Our starting design is a 71-residue helical minibinder, and its target is a DUF2288 family protein from Verrucomicrobiaceae.

The target sequence: MSGPDDDKLRYQMLGDDGLTEEERLKKYTGPVSYDYLLGPLRNGVLVVVHEALDLAEVGMAFIRDDRKRVQAWLDEELLVKADEETFEKREGPEAYTAVVVSPFVLVR

The starting binder: SSIEEKLLGPVDEKAVADNLANLFSQLKTPEGQKIIDEARERFEKEGIKDPLAFYMDVLAGVIKAGGEAAQ

Predicted starting complex, target first:
């Protein structure tokens, strides 16, 4: 299988019937501590979303494989792949807001 | 997906395994174990063996649980 539709399994939480993609995205957006982001950070799949962008809008663009929008945001540095040396460490269980759009974690 | 091709290099299976081990070590509480058990049930029901997808499903469960606790 090779195409945009092959990636829906990676985002769609298994067993979560009846939700639209938008509803599912919202359900799996939430607060998270730095410690839970270390894996994605070290694995190069943590993407920092600029404060000017709407996290849900970016998440939907990833779900729909809207590569032109994502590339434009990358070119303007409104999306930046996090790197361990510069990623700001914050304290607390709600230090970041994140959403999983497999295999990426989007954060701000 | 084309976004994966742009942002993600080849899947590093060792890194995925390391992430799983670390995430499991963070989820030793009964609540954490429930998150893992539910993800395992979903993957068993569907017959899917994809360690990266499994890792992401467990992590998504952590984020969902955090949002529910904050509500």
């Amino acid at each position: 299988m090779s195409g945009p539709d092959d990636d829906k399994l990676r985002y769609q939480m298994l067993g979560d019937d009846g939700l639209t993609e938008e509803e599912r995205l919202k359900k799996y957006t939430g607060p998270v501590s730095y410690d839970y982001l270390l894996g994605p950070l070290r694995n190069g799949v943590l993407v920092v979303v600029h404060e000017a962008l709407d996290l849900a809008e970016v998440g939907m663009a990833f779900i729909r494989d809207d590569r032109k929008r994502v590339q434009a945001w990358l070119d303007e540095e409104l999306l930046v792949k996090a790197d361990e040396e510069t990623f700001e460490k914050r304290e607390g269980p709600e230090a970041y807001t994140a959403v999983v759009v497999s295999p990426f974690v989007l954060v701000r | 997906s084309s976004i994966e091709e742009k942002l993600l290099g080849p899947v590093d299976e060792k890194a995925v395994a390391d992430n799983l081990a670390n995430l499991f070590s963070q989820l030793k509480t009964p609540e954490g174990q429930k998150i893992i058990d539910e993800a395992r049930e979903r993957f068993e029901k569907e017959g899917i063996k994809d360690p990266l997808a499994f890792y992401m499903d467990v992590l998504a469960g952590v984020i969902k649980a955090g949002g529910e606790a904050a509500q």

However believable they look, the structures and outcomes here are computed, not measured.

The binder's first helix sets Ile3 and Leu7 against target Phe62 and its neighbours, while binder Ser2 hydrogen bonds to target Asp65 and binder Glu4 pairs with target Arg10. The second helix leans on target Tyr36, and the third reaches target Leu14. The fourth lays Met56, Leu59, Ala60 and Ile63 across a largely nonpolar surface around target Val100. This design is the running best as we begin.

We first change leucine 52 to glutamate and leucine 59 to asparagine, and the design ranks far worse. Binder Asn59 hydrogen bonds to target Tyr36 where leucine rested against it, binder Glu52 meets target Ser102, and the binder shifts. Polar groups probably lose too much hydration on this surface, though either mutation could be responsible.

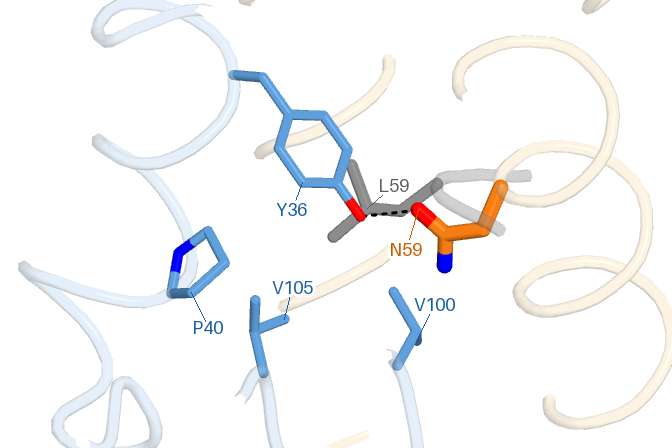
Leucine 59 to asparagine, with the old side chain gray, the new one orange, and target Tyr36, Pro40, Val100 and Val105 blue. The close-ups each come from a single predicted structure, whose polar contacts are dashed; the text follows the consensus of the predictions, so the two can differ.

Phenylalanine 43 to leucine with leucine 52 to tryptophan is predicted to be harmful. Binder Trp52 reaches target Asn43 and Val45, but binder position 43 lets go of target Leu14, and the first helix loses its hydrogen bonds to target Asp65. The added bulk may unsettle the fit elsewhere.

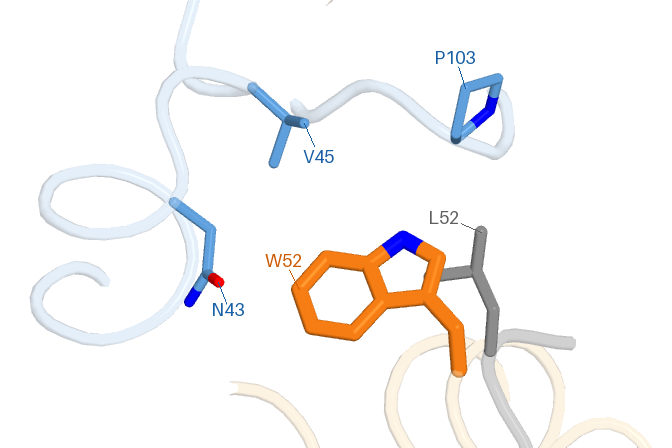
Leucine 52 to tryptophan, beside target Asn43, Val45 and Pro103.

The next step combines serine 2 to proline, glutamine 26 to isoleucine and leucine 52 to valine. It ranks far worse. Proline has neither a hydroxyl nor a backbone NH, which plausibly explains why binder position 2 stops bonding to target Asp65. Binder Ile26 touches target Asp35 and Tyr36 without the earlier backbone hydrogen bond, and binder Lys6 leaves target Gln71 and Leu74.

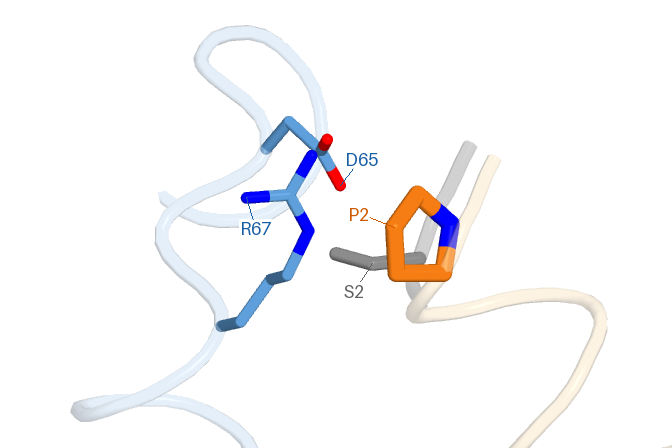
Serine 2 to proline, with target Asp65 and Arg67.

With leucine 23 to phenylalanine and phenylalanine 43 to histidine, the design ranks far worse. The original residues lie against target Tyr36 and Leu14, respectively. The variant cannot be placed reliably, so we have no new contacts to explain the drop.

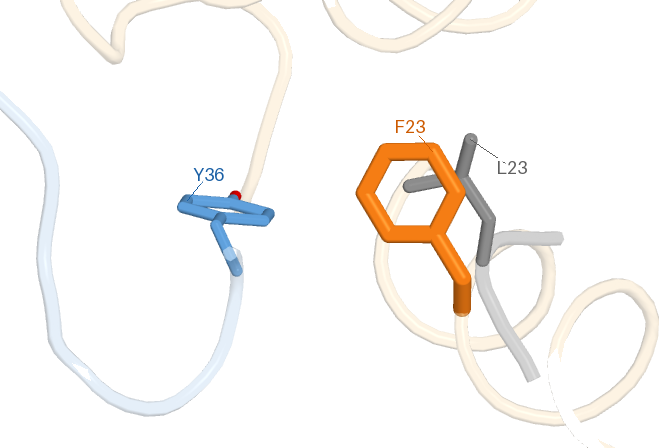
Leucine 23 to phenylalanine, next to target Tyr36.

Now take asparagine 19 to lysine, tyrosine 55 to glutamine and aspartate 57 to tyrosine. Together they are predicted to be very harmful. The old residues hydrogen bond to the backbone of target Gly39 and touch target Pro40 and Met13, in that order. How the variant sits is uncertain, leaving the cause open.

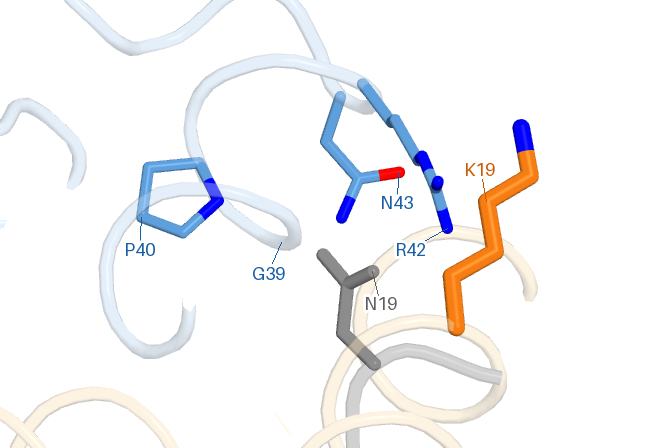
Asparagine 19 to lysine, near target Gly39, Pro40, Arg42 and Asn43.

Leucine 8 to glutamate plus methionine 56 to isoleucine ranks far worse. Both original side chains rest on target Pro103, and no dependable arrangement emerges without them. A charge may be unwelcome there, or branched isoleucine may fit less easily than flexible methionine.

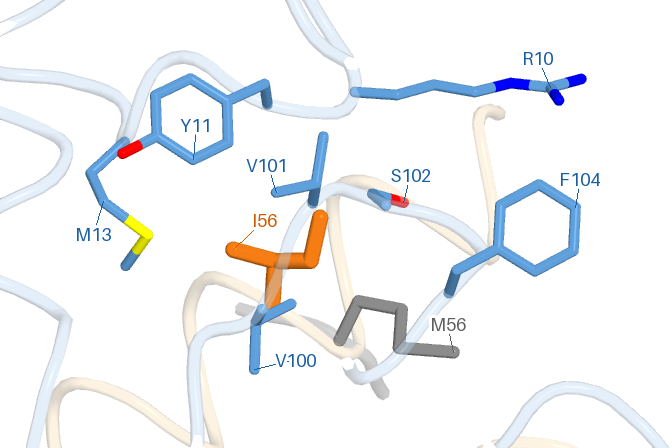
Methionine 56 to isoleucine, overlaid on the earlier pose, with target residues including Met13, Val100, Ser102 and Phe104.

We then try glutamate 4 to tryptophan, asparagine 19 to tyrosine and glutamine 26 to proline, and the predicted harm is large. There is no trustworthy complex to inspect. Still, tryptophan cannot keep the salt bridge to target Arg10, and proline might distort the binder's second helix where it meets target Tyr36.

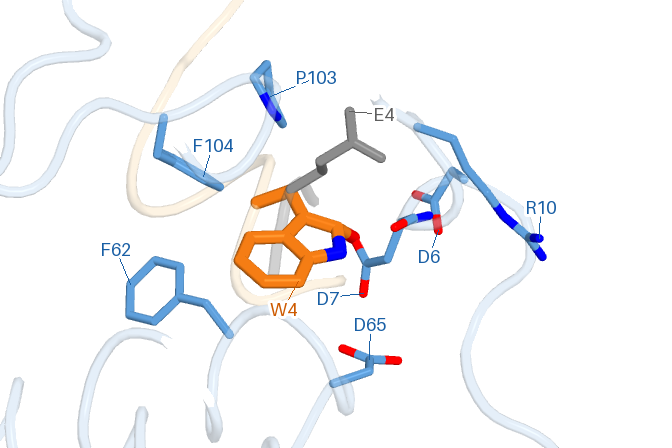
Glutamate 4 to tryptophan, with target residues including Asp7, Arg10, Phe62 and Pro103.

Glutamine 26 to methionine, leucine 52 to methionine and alanine 60 to valine give a design that ranks far worse. Binder Ala60 sits against target Met13 and Val100, where valine may be crowded. That remains a guess, because the variant's placement is unresolved.

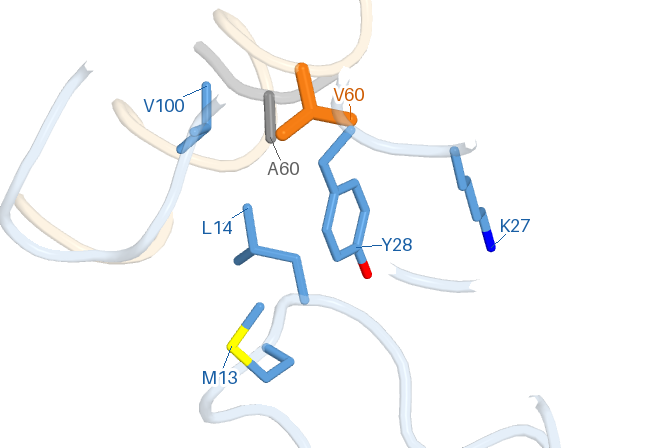
Alanine 60 to valine, among target Met13, Leu14, Lys27, Tyr28 and Val100.

Next come lysine 6 to phenylalanine, alanine 53 to valine and glycine 67 to arginine. The design ranks better. Binder Phe6 gives up lysine's hydrogen bond to target Gln71 and lies against target Arg67, Gln71 and Leu74, whose carbon chains can support a ring. The binder's own new Arg67 hydrogen bonds to the backbone of target Thr29, while binder Val53 only grazes the target. The ring and the new bond are both plausible contributors, and all three mutations pass into the running best.

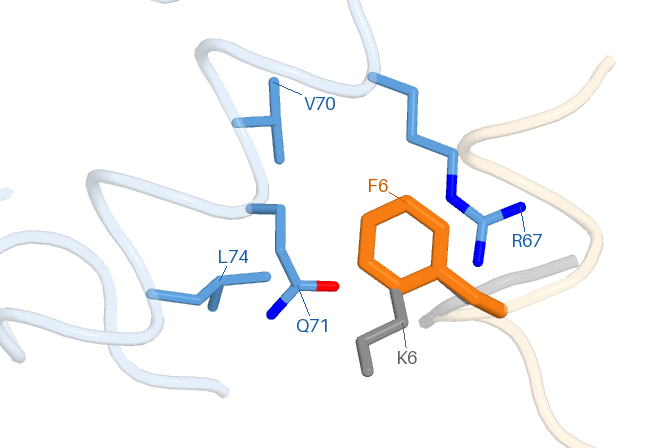
Lysine 6 to phenylalanine, beside target Arg67, Val70, Gln71 and Leu74.

On that background, serine 1 to lysine is predicted to be harmful. In the running best, binder Ser1 makes a backbone hydrogen bond to target Asp7. Lysine merely brushes target Arg67, and binder Ser2 loses its hold on target Asp65 and Arg67. A long positive side chain near an arginine may dislodge the start of the helix.

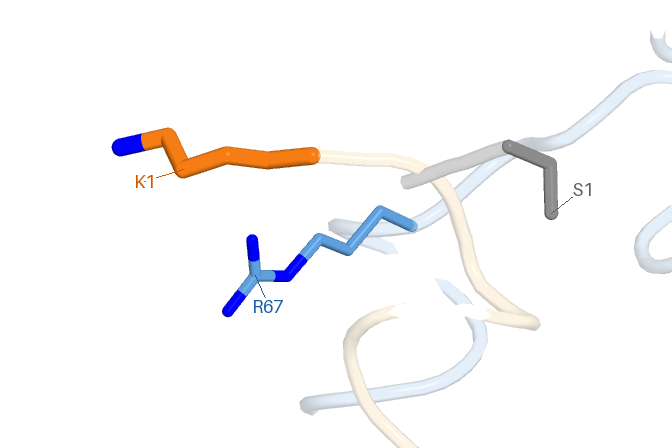
Serine 1 to lysine near target Arg67, with the old binder overlaid on the new pose.

Pairing valine 16 to serine with aspartate 50 to glutamine ranks far worse. Binder position 16 loses only a glancing contact with target Asn43, but binder position 50 loses a salt bridge to target Arg10, and the binder sits differently. The missing charge looks the likelier cause.

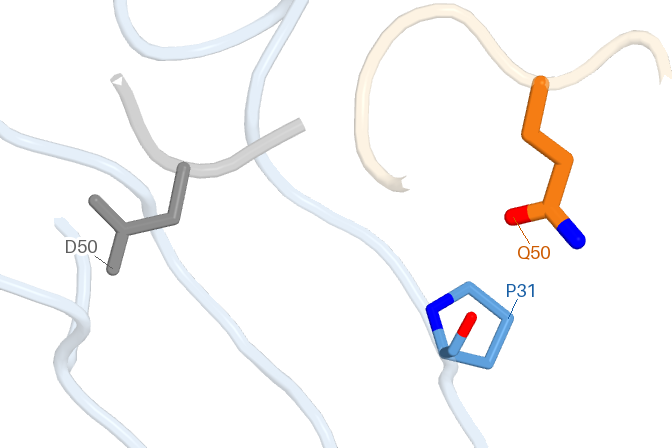
Aspartate 50 to glutamine near target Pro31, with the old binder superimposed on the new pose.

Consider glutamate 4 to lysine, leucine 7 to valine and arginine 42 to lysine. This step ranks worse. The charge reversal removes a salt bridge to target Arg10, the shorter binder Val7 no longer reaches target Phe62, and binder Lys42 leaves target Leu14. Binder Ser2 also stops bonding to target Asp65. Gains elsewhere, such as binder Leu8 meeting target Val45, apparently do not compensate.

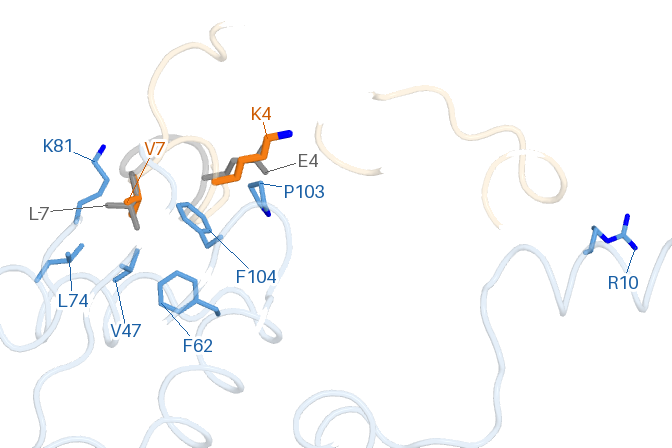
Leucine 7 to valine and glutamate 4 to lysine, with target residues including Arg10, Phe62, Lys81 and Phe104.

Isoleucine 3 to threonine with lysine 64 to glycine is predicted to be very harmful. Binder Ile3 nestles among target Phe62, Asp65, Asp66, Arg67 and Val70, whereas the smaller, polar threonine keeps only Phe62. Binder Gly64 gives up most of lysine's contact with target Lys27 and Tyr28, and may also loosen its helix.

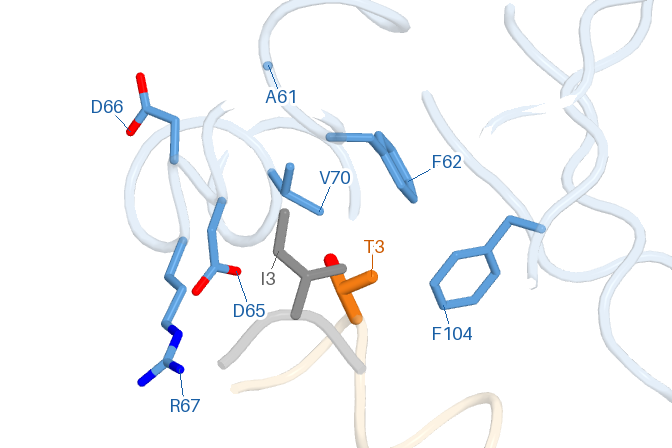
Isoleucine 3 to threonine, with target residues including Phe62, Asp65, Arg67 and Val70.

We now make phenylalanine 43 to leucine and tyrosine 55 to serine, and the result ranks better. The old rings touch target Leu14 and Pro40, respectively, and neither replacement keeps a lasting contact. However, binder Met56 moves from target Val45 and Val100 onto Pro40, and binder Leu52 gains target Asn43. Removing bulk may let these neighbours settle, though the contacts alone do not clearly explain the gain. Both mutations join the running best, so binder Leu43, seen earlier alongside Trp52, is tolerable in this company.

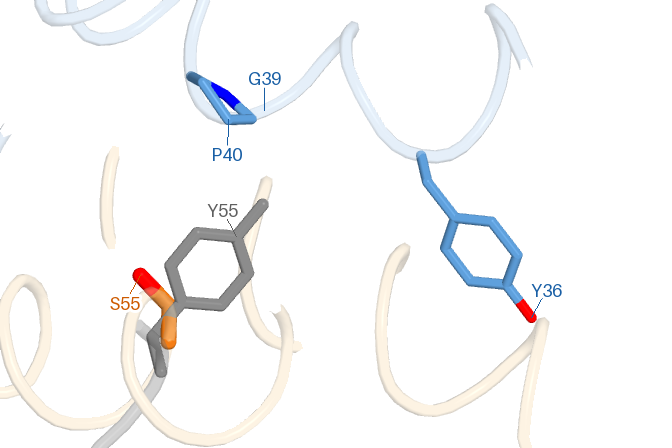
Tyrosine 55 to serine, near target Tyr36, Gly39 and Pro40.

Asparagine 22 to phenylalanine, on its own, is predicted to be helpful. The asparagine has no consistent partner on the target, while the ring lies against target Asp35 and Tyr36. Nearby, binder Val16 takes over from Asn19 in hydrogen bonding to target Asn43, and binder Leu27 leaves target Tyr36. The benefit probably comes from giving that tyrosine an aromatic neighbour, and we carry binder Phe22 forward.

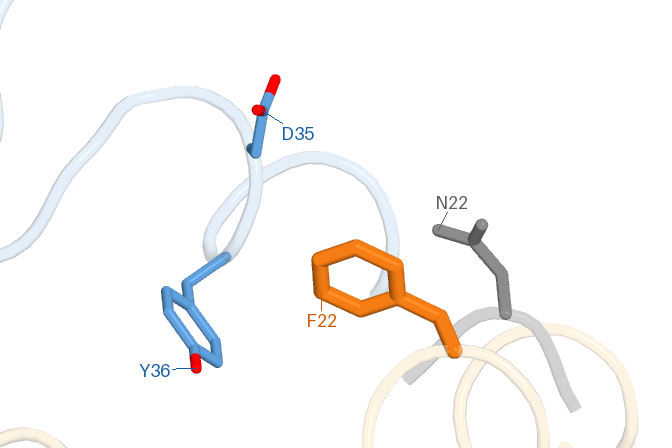
Asparagine 22 to phenylalanine, beside target Asp35 and Tyr36.

Leucine 59 to phenylalanine, alanine 60 to glutamate and arginine 67 to phenylalanine together rank worse. Binder Phe59 reaches further, adding target Val32, Leu37 and Val105. But binder Glu60 puts a charge against target Tyr28 and Val100, and binder Phe67 loses arginine's hydrogen bonds to the backbone of target Lys26 and Thr29. Binder Glu4 also parts from target Arg10. These costs may outweigh the wider packing.

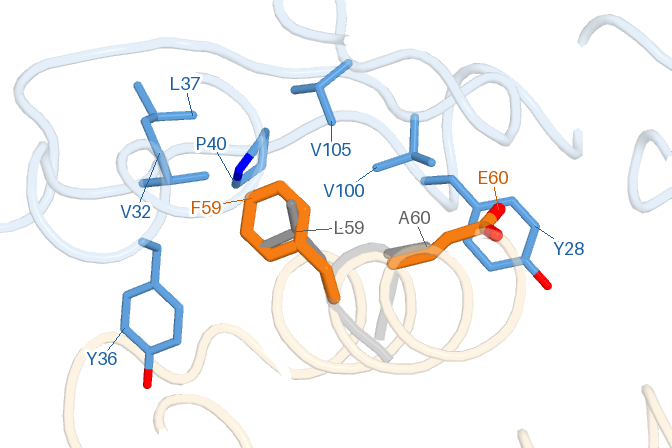
Leucine 59 to phenylalanine and alanine 60 to glutamate, with target residues including Tyr28, Val32, Tyr36 and Val100.

For glutamate 4 to valine with glutamate 5 to isoleucine, the predicted harm is large. The salt bridge from binder Glu4 to target Arg10 disappears, and the binder adopts another pose, with its Val4 on target Gln12 and its previously unengaged position 5 on target Tyr11 and Gln12. Binder Glu4 seems worth keeping despite the like charge of target Asp7 nearby.

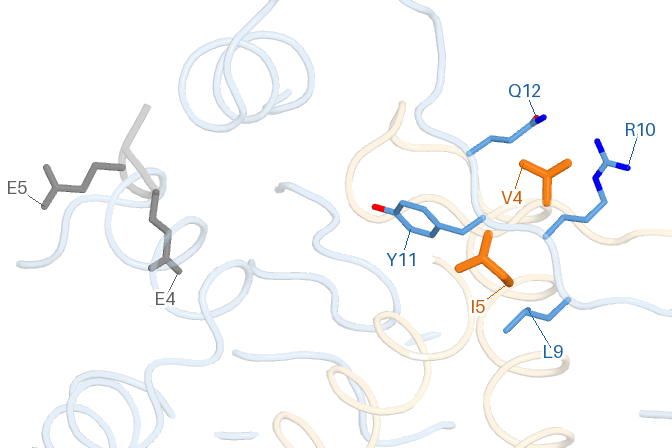
Glutamate 4 to valine and glutamate 5 to isoleucine by target Leu9, Arg10, Tyr11 and Gln12, with the old binder overlaid on the new pose.

Changing only leucine 52 to glutamine ranks far worse. The leucine rests on target Asn43 and Pro103, and the variant finds no reliable placement. Since designs with glutamate, tryptophan, valine or methionine here also rank lower, albeit with other mutations, leucine's shape may matter as well as its nonpolar character.

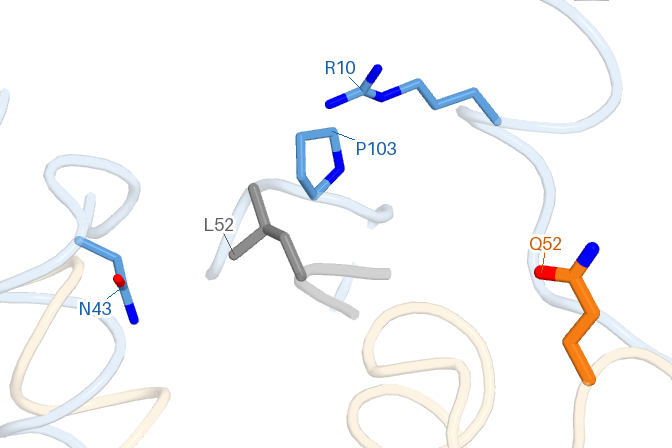
Leucine 52 to glutamine, overlaid on the earlier pose, with target Arg10, Asn43 and Pro103.

Aspartate 50 to isoleucine, also alone, is predicted to be very harmful. Isoleucine cannot form the salt bridge to target Arg10, and the binder's position becomes uncertain. Taken with the glutamine variant, this suggests that a negative charge here helps orient the binder.

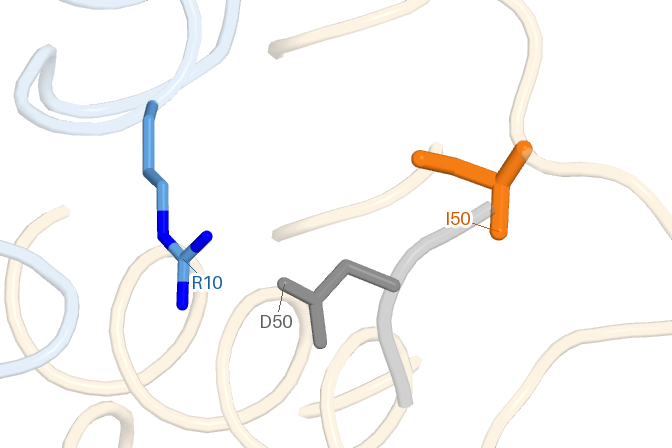
Aspartate 50 to isoleucine, superimposed on the earlier pose, with target Arg10.

The best design overall therefore carries Phe6, Phe22, Leu43, Val53, Ser55 and Arg67. It ranks far better than the start, and its interface is predicted with confidence.

Its sequence: SSIEEFLLGPVDEKAVADNLAFLFSQLKTPEGQKIIDEARERLEKEGIKDPLVFSMDVLAGVIKAGREAAQ

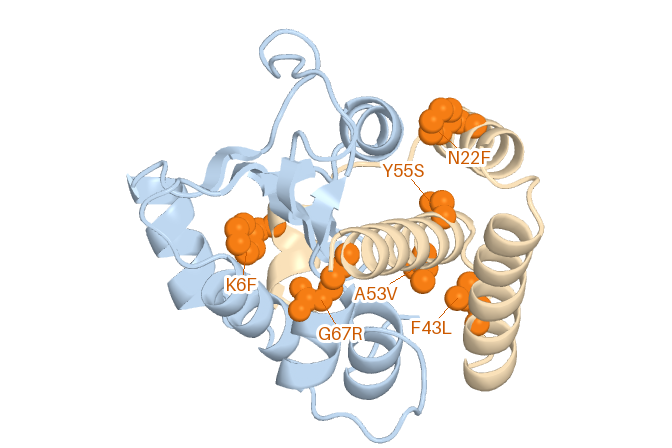
The whole final complex, with the target pale blue, the binder pale orange and the side chains that differ from the start as orange spheres.

So what does this target want? On the binder's first helix, the predictions favor small polar residues at positions 1 and 2 beside target Asp65, hydrophobic Ile3 and Leu7 against target Phe62, and probably a ring at position 6. They favor acidic binder residues at 50 and, less certainly, 4, both facing target Arg10, and an aromatic binder residue at 22 beside target Tyr36.

Along the binder's fourth helix, they favor a nonpolar face of Leu52, Met56, Leu59, a small Ala60 and Ile63, followed by Lys64 lying on target Lys27 and Tyr28 and by binder Arg67 bonding to the target's backbone. The evidence is cleanest for binder Ser1, Phe22, Asp50 and Leu52, where single mutations isolate the effect. The predictions argue against removing the acids near target Arg10, putting polar groups on the nonpolar face, disturbing the start of the first helix, and trading hydrogen bonds and salt bridges for bulk simply because it touches more of the target.